# Reading a Nanobody Interface on Acetyl-Coenzyme A Synthetase

The target is bacterial acetyl-coenzyme A synthetase, and the binder is a nanobody; residues are numbered sequentially along each chain shown.

Target: MGRIDDVLNVAGHRIGTAEVESALVSHPKVAEAAVVGRPDDLKGQALVAFVTVKGGVTADAKLREELRAHVAQEIGPVAKPDDIRFAEALPKTRSGKIMRRILKQIASGAEVKGDTTTLEDLNVLAKLAATGDE

Starting binder: QVQLQESGGGLVQAGGSLRLSCAASGNIFGIGLMGWYRQAPGKEREFVAGIFFDLKAYADSVKGRFTISRDNAKNTVYLQMNSLKPEDTAVYYCAAFSLRRRLAYWGQGTQVTVSS

In silico complex, binder last:
């Protein structure tokens, strides 16, 4: 059913990432969502969502605001993602597990400083894309 | 389909610089994972640099000398190559990886030749 949730502290509120993910996926234009936290000087942590859209949907700034409003309506204003990033697919391991480490790195905005782990993650994604069936 | 076109290759002396460009066209929306690979004569194609959203990674042999970047408005990925060495001589290929379709798209390559 569910995984152990990441619980983030956003402006003094405890926010479960799985709850925000569920709210995003409940929107008819969203196929998948993954939510991670990043450090934020004002709130402690900020919510960053990575979203894939259903076929035929245009992923633009208008949709981004529509999704932020949807989460605010479903959960409350404090749960509104600070950033929504659109992708054709979420990065997944061979077993189908979302690679949250790479998403957290992207969300924090830091450039990789030659981290071997990041290189390995990108190579895994490239190999999975190139093989199709593995 | 996705089409990739590399440019910016050429002949350069050791210590010099080149900037490669990879212009992407076609159905590229949402493809976030792109990279540069190279192949020297008699060798296998090897990874040079990759970019996934804002996240960048480099092969050890080029760290500190090469920089990958992307201009999303132009659908173009760049490879700035500084302090070039003869061992950087290769055909450089741009690749884009569709995680959804599980396909890799490749350009035709651009020759980089570094003379001593």
């Amino acid at each position: 059913m569910g995984r152990i949730d990441d619980v983030l502290n956003v402006a003094g509120h405890r926010i479960g990432t799985a709850e925000v993910e569920s709210a995003l996926v409940s929107h008819p234009k969203v196929a998948e969502a993954a939510v991670v936290g990043r450090p934020d000087d004002l709130k402690g942590q900020a919510l960053v969502a990575f979203v894939t859209v259903k076929g035929g949907v245009t992923a633009d700034a208008k949709l981004r605001e529509e999704l932020r409003a949807h989460v605010a309506q479903e959960i409350g204003p404090v749960a509104k993602p600070d950033d929504i990033r659109f992708a054709e697919a979420l990065p997944k391991t061979r077993s189908g597990k979302i690679m949250r480490r790479i998403l957290k790195q992207i969300a924090s905005g830091a450039e990789v400083k030659g981290d071997t782990t990041t290189l390995e993650d990108l190579n895994v994604l490239a190999k999975l894309a190139a093989t199709g069936d593995e | 389909q996705v089409q990739l076109q590399e440019s910016g290759g050429g002949l350069v002396q050791a210590g010099g610089s080149l900037r490669l460009s990879c212009a992407a066209s076609g159905n590229i929306f949402g493809i976030g994972l792109m990279g540069w690979y190279r192949q020297a004569p008699g060798k296998e194609r090897e990874f040079v640099a990759g970019i996934f959203f804002d996240l960048k990674a480099y092969a050890d042999s080029v760290k500190g000398r090469f920089t990958i970047s992307r201009d999303n408005a132009k659908n173009t990925v760049y490879l700035q190559m500084n302090s070039l060495k003869p061992e950087d001589t290769a055909v450089y290929y741009c690749a884009a990886f569709s995680l959804r379709r599980r396909l890799a798209y490749w350009g035709q390559g651009t020759q980089v030749t570094v003379s001593s």

Every structure and every change in binding described here is computed, not measured.

## The CDR2 Rim and the Tail of CDR3

The starting design is the first baseline. The first step makes four replacements, D54Q + K56G + R102G + A104L, written as D54->Q, K56->G, R102->G and A104->L. In the binder's CDR2, D54 forms a salt bridge with the target's R85, and K56 forms one with E111. In CDR3, R102 lies against G132 and A104 against A130. The modelled interface of the variant is likely far worse than the baseline's, so all four are dropped. Q54 now meets I106, G56 and R102's replacement G102 make only slight contact with V112 and G132, and L104 rests on A129. Losing two salt bridges at once probably contributes, though the four effects cannot be separated.

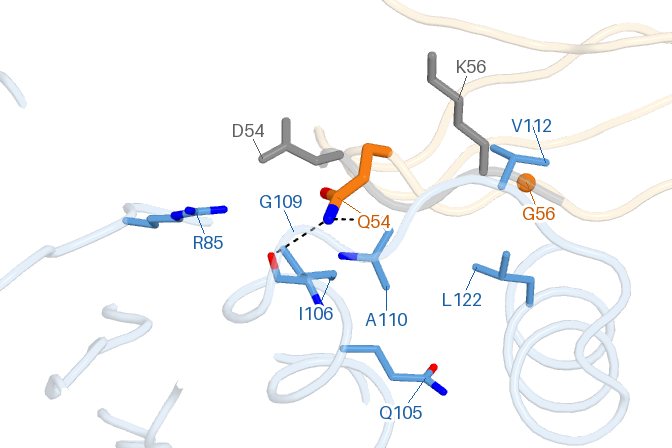
Close-up of D54->Q and K56->G near the target's R85, I106 and V112, with the old side chains gray, the new ones orange and the target blue. Only one of the repeated predictions is pictured each time, with dashes for its possible hydrogen bonds; the text goes by what most predictions agree on, which may be fewer bonds.

The next step combines G30->E, F52->W, L55->V and R102->Y. G30 in CDR1 shares a backbone hydrogen bond with the target's E88. F52 fills a greasy pocket of P91, I102, I106, L122 and L125, while L55 covers I102, Q105, I106, V112 and T118. R102 again touches G132. The short version: much worse binding is predicted, and the baseline stands. The variant's placement is too uncertain for its contacts to be read. One possible factor is that E30 brings a negative charge near E88, which is also negative.

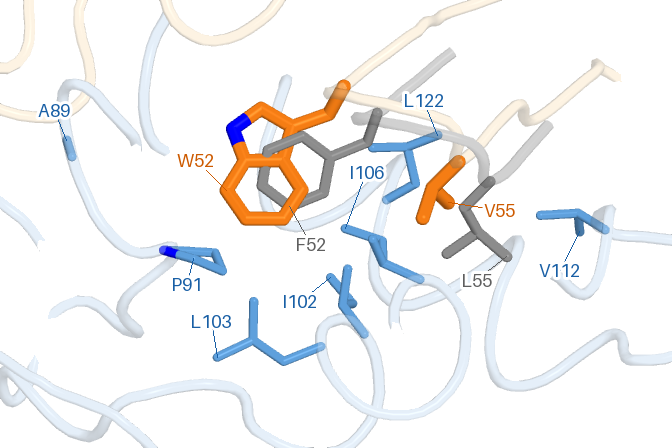
Close-up of F52->W and L55->V among the target's P91, I102, I106 and L122.

## The L122 Edge and the Alanine Patch

G50->L + K56->T both fall in CDR2. G50 only grazes the target's L122, whereas K56 holds E111 through a salt bridge. For the binder in complex with the target, this pair is predicted to enhance affinity, and both replacements are carried forward. L50 now covers L122 and N123. T56 gives up the salt bridge for light contact with T118 and L122, and L99 loses its contact with P91. The added nonpolar surface at L122 may outweigh the lost charge pair.

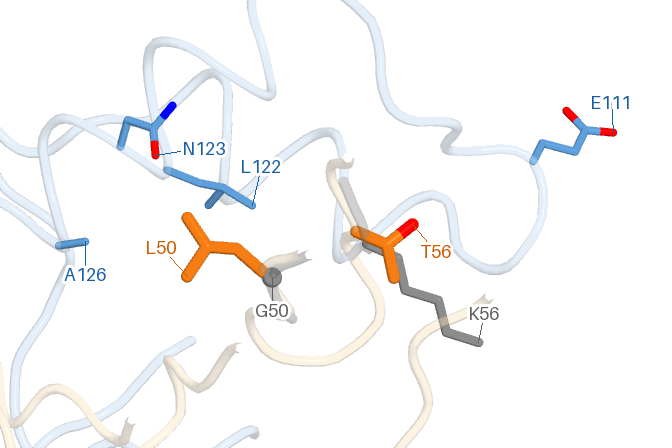
Close-up of G50->L and K56->T beside the target's E111, L122 and N123.

The next step turns to CDR3 with F97->A + R101->E. F97 lies on the target's A126 and A129, and R101 just reaches E88. Versus the baseline, the variant is predicted to bind worse, and neither replacement is kept. A97 keeps only a slight touch on A129, and E101 has no lasting contact. L99 regains P91, but L50 loses N123. The small alanine side chain probably leaves the A126–A129 patch poorly covered.

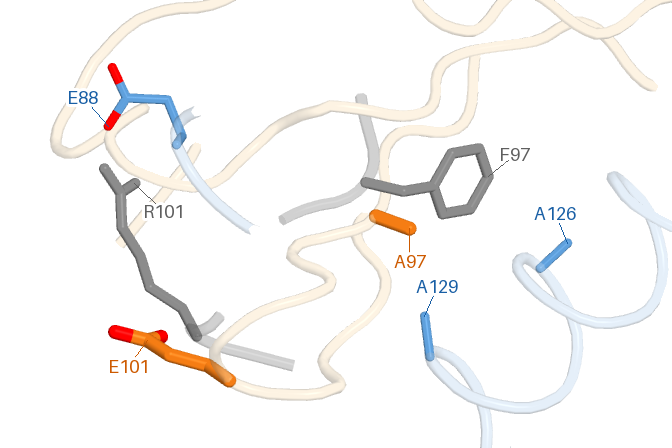
Close-up of F97->A and R101->E near the target's E88, A126 and A129.

F52->Q + T56->S returns to the pocket. F52 still fills the space between P91, I102, I106, L122 and L125 of the target, and T56 lightly touches T118 and L122. After these replacements, the binder is expected to hold the target far more loosely than the baseline does, so both are discarded. The modelled pose is not reliable enough to show new contacts. A polar glutamine is likely a poor substitute for phenylalanine in so nonpolar a pocket.

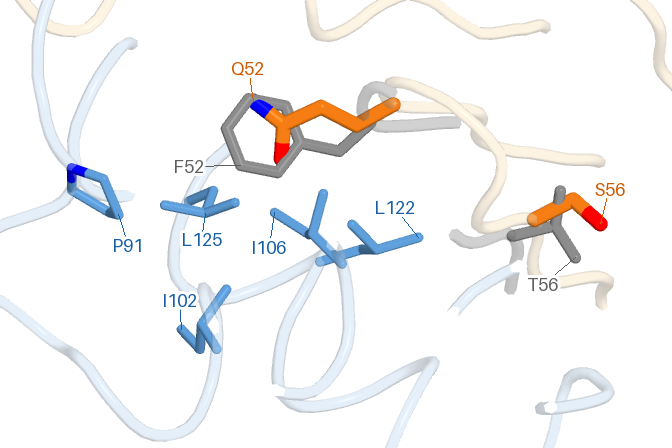
Close-up of F52->Q and T56->S facing the target's P91, I102, I106, L122 and L125.

## CDR1 Beside E88

G30->M + D54->N joins CDR1 to CDR2. G30 offers the target only its backbone hydrogen bond with E88. D54, in the current baseline, makes just a slight contact with R85. It would seem that the pair leaves predicted affinity higher, and both replacements enter the baseline. M30 keeps the backbone bond and adds contact with F86, A87 and E88, while N54 settles against I106. The larger side chain at position 30 plausibly helps by covering surface that glycine leaves open.

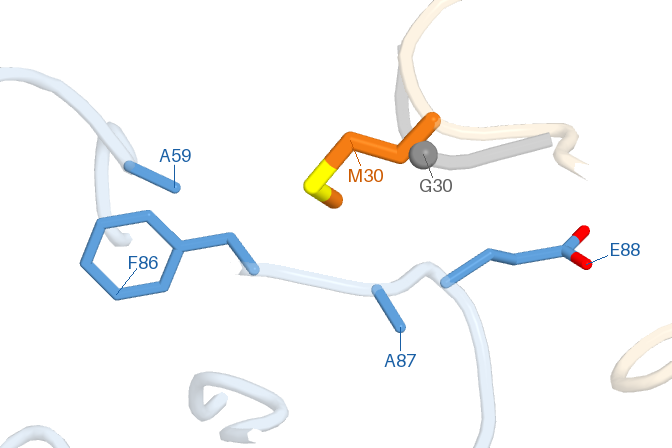
Close-up of G30->M against the target's F86, A87 and E88.

L50->H + S98->I follows. L50 covers the target's L122 and N123, and S98 makes a hydrogen bond to E88. The computed interface is likely about equal to the baseline's, so the baseline is unchanged. H50 keeps both neighbors and adds a hydrogen bond to N123. I98 still touches E88 but loses the hydrogen bond, F52 loses L125, and R100 loses E88. These gains and losses may roughly cancel.

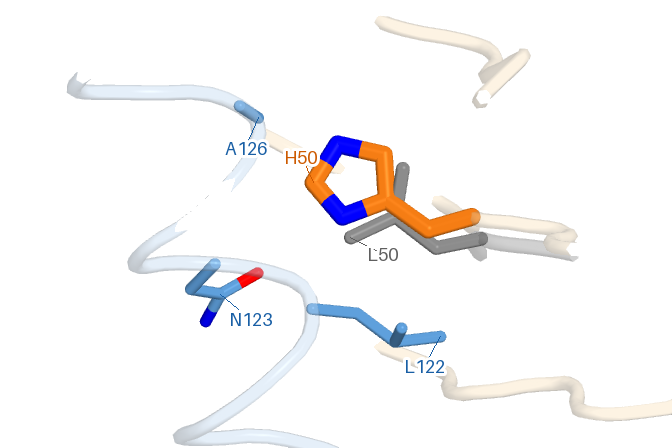
Close-up of L50->H beside the target's L122 and N123.

## The Alanine Patch and the CDR2 Pocket

F97->I + L103->F alters two CDR3 positions. F97 covers the target's A126 and A129. L103 pairs with A129 through its backbone and touches E134. The short version: worse binding is predicted, and the baseline stays. I97 reaches A126 but not A129. F103 keeps the backbone bond and shifts its contact to D133, while L50 loses N123. Isoleucine, lacking phenylalanine's flat ring, seems to cover the patch less fully.

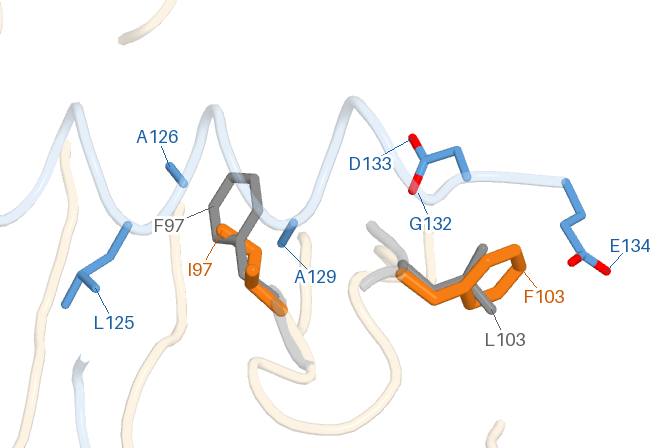
Close-up of F97->I and L103->F near the target's A126, A129, D133 and E134.

L55->Y + A57->M enlarges two CDR2 side chains. L55 rests on the target's I102, Q105, I106 and T118; A57 rests on L119. For the complex, the pair is predicted to reduce affinity severely, and it is not carried forward. Y55 moves to V112 and L122, M57 turns to L122 and N123, and the framework residue F47 loses L119. The added bulk probably disrupts a close fit.

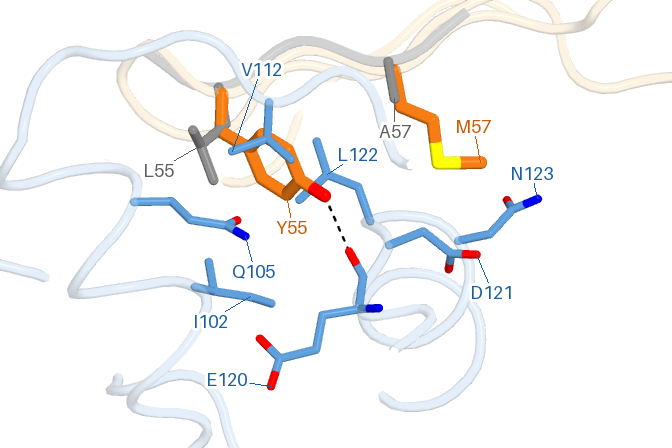
Close-up of L55->Y and A57->M around the target's I102, Q105, V112, L122 and N123.

The next step groups F52->Q, N54->E, S98->V and R100->D. F52 occupies the target's nonpolar pocket, N54 meets I106, S98 hydrogen-bonds to E88, and R100 lies against E88. Versus the baseline, the variant is predicted to bind far worse, and all four are rejected. No trustworthy pose emerges to explain how. Swapping R100's positive charge for a negative one beside E88 is a likely handicap, but its share is unknown.

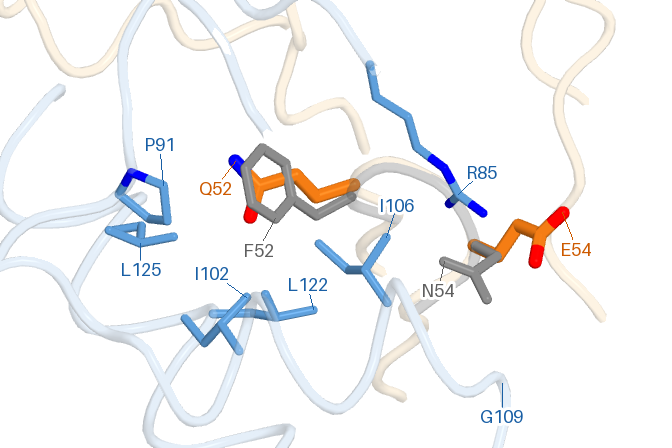
Close-up of F52->Q and N54->E, with the variant laid onto the earlier design's pose, near the target's R85, I102, I106 and L122.

## From the CDR1 Edge to the Tail of CDR3

F29->Y + F52->Y + L103->R + A104->V spans three regions. F29 has no lasting target contact in this baseline, and F52 still fills its pocket. L103 pairs with A129 through its backbone and touches E134, while A104 only brushes A129. After the change, the binder is predicted to hold the target more tightly than the baseline does, and all four replacements are adopted. The side chain of Y29 hydrogen-bonds to the backbone of A59. Y52 retains every pocket contact, and R103 keeps the backbone bond. V104 covers A129 and A130, with a backbone hydrogen bond to D133; L50 loses N123. The new contacts of Y29 and V104 may account for the gain, but nothing isolates them.

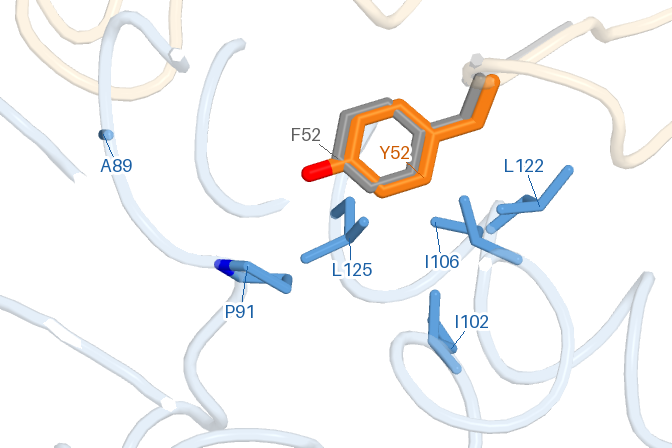
Close-up of F52->Y in the pocket formed by the target's P91, I102, I106, L122 and L125.

Y58->K + F97->I comes next. Y58 barely reaches the target's L119, and F97 covers A126 and A129. It would seem that the pair leaves predicted affinity lower, so it is set aside. K58 makes the same faint contact, while I97 again loses A129. L50 regains N123, but R102 loses its hydrogen bonds to T131 and G132, and V104 loses the one to D133. Thinner cover from I97 is again the simplest inference.

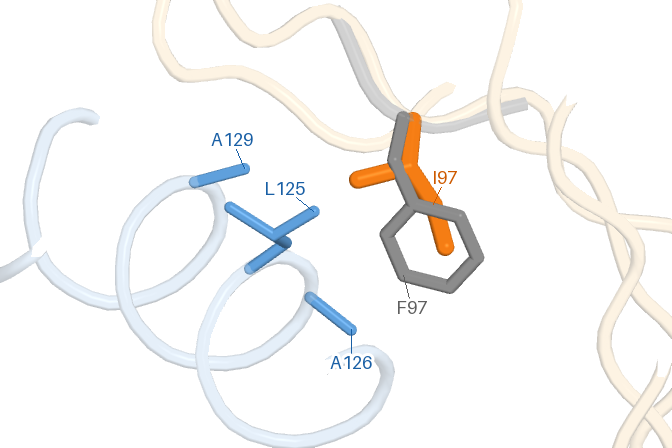
Close-up of F97->I at the target's L125, A126 and A129.

L55->Y + S98->A + L99->N + R103->N changes one CDR2 and three CDR3 positions. L55 covers I102, Q105, I106 and T118 on the target, and S98 hydrogen-bonds to E88. L99 makes a backbone hydrogen bond to E88 and touches L125, while R103 pairs with A129. The modelled interface is likely far worse than the baseline's, which remains in place. The whole pose shifts: Y55 loses Q105 but reaches V112 and L122, A98 just touches E88, N99 meets E88 and A89, and N103 makes no stable contact. Y29 gains D60 and F86, and Y52 gains a hydrogen bond to the backbone of A89 but loses I102 and L122. M30 also loses F86. Lost hydrogen bonds to E88 and A129 likely matter.

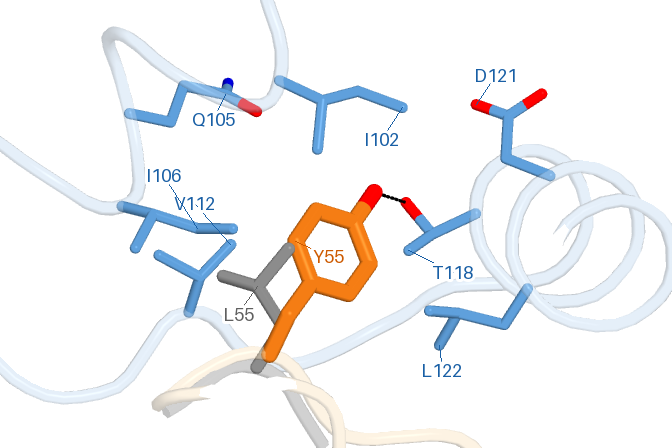
Close-up of L55->Y among the target's I102, Q105, I106, V112 and L122.

## Position 53 and Its Surroundings

F53->W + A57->G stays within CDR2. F53 touches the target's I106, and A57 touches L119. The short version: no real change in binding is predicted, and the baseline is retained. W53 spreads over the target's F50, R85 and I106, while G57 only skims L119 and L122. The broader contact of tryptophan may offset the thinner contact of glycine.

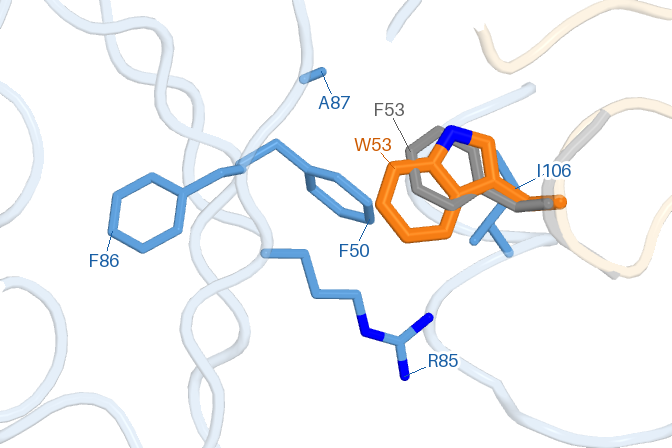
Close-up of F53->W near the target's F50, R85 and I106.

L33->K + Y52->M + S98->Y + L99->F alters the center of the interface. L33 in CDR1 lies on the target's L125 and A126, Y52 fills the nonpolar pocket, S98 hydrogen-bonds to E88, and L99 bonds to E88 through its backbone while touching L125. For the complex, this set is predicted to reduce affinity severely, and none of it is kept. The variant's position is too doubtful to assign new contacts. Placing a charged lysine against L125 and A126 is a likely cost.

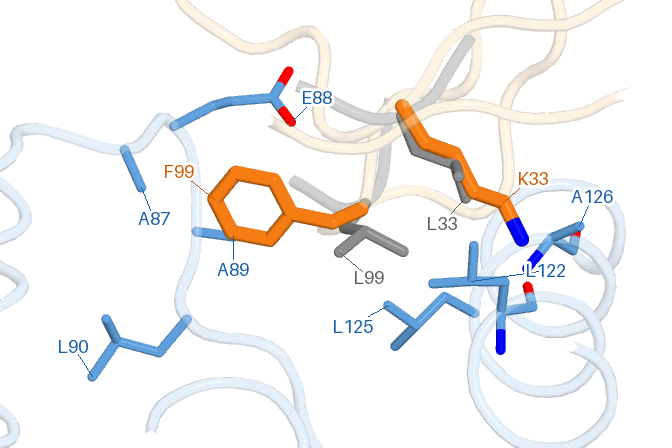
Close-up of L33->K and L99->F, with the variant laid onto the earlier design's pose, near the target's E88, L125 and A126.

G32->I + F53->W tests position 53 beside a CDR1 change. G32 has no lasting contact with the target, and F53 touches I106. Versus the baseline, the variant is predicted to bind about equally well, so the baseline is unchanged. I32 gains only a light touch on A87, and W53 reaches R85, F86 and I106. The extra contacts bring no predicted advantage, and the contacts alone do not explain why.

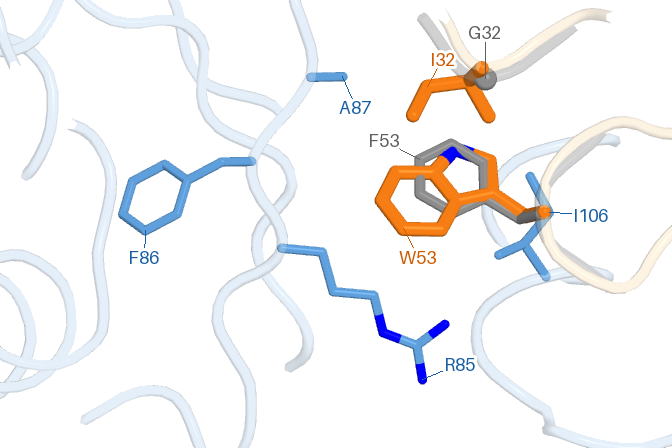
Close-up of G32->I and F53->W near the target's R85, F86, A87 and I106.

The best design overall is therefore the baseline set by F29->Y + F52->Y + L103->R + A104->V, which also carries L50, T56, M30 and N54. It is predicted to bind far better than the starting design.

Final binder: QVQLQESGGGLVQAGGSLRLSCAASGNIYMIGLMGWYRQAPGKEREFVALIYFNLTAYADSVKGRFTISRDNAKNTVYLQMNSLKPEDTAVYYCAAFSLRRRRVYWGQGTQVTVSS

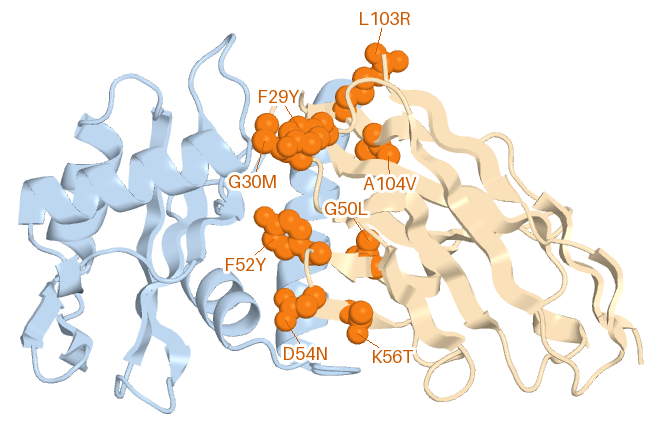
The whole final complex, with the target pale blue, the binder pale orange and the side chains that differ from the start shown as orange spheres.

## What This Target Wants from a Binder

The predictions favor a nonpolar core with selective polar contacts around it. Position 52 should carry an aromatic ring suited to the pocket of P91, I102, I106, L122 and L125: phenylalanine and tyrosine both serve, while glutamine, methionine and tryptophan appear only in losing combinations. Leucine is favored at 55, where valine and tyrosine also fare badly in company, and at 33 and 99. At 97, phenylalanine covers A126 and A129; alanine and isoleucine accompany every predicted loss there.

At the edges, leucine at 50 suits L122, though histidine appears tolerated. Methionine at 30 suits the surface around F86 and A87, and position 53 accepts phenylalanine or tryptophan. Tyrosine at 29 and valine at 104 add contacts within a favorable group. Near E88, serine at 98 offers a hydrogen bond, although isoleucine is tolerated alongside H50, and arginine at 100 offers a suitable charge.

What to avoid, with due doubt because replacements came in groups, is added acid near E88, polar or charged side chains in the nonpolar core, and extra bulk at 55.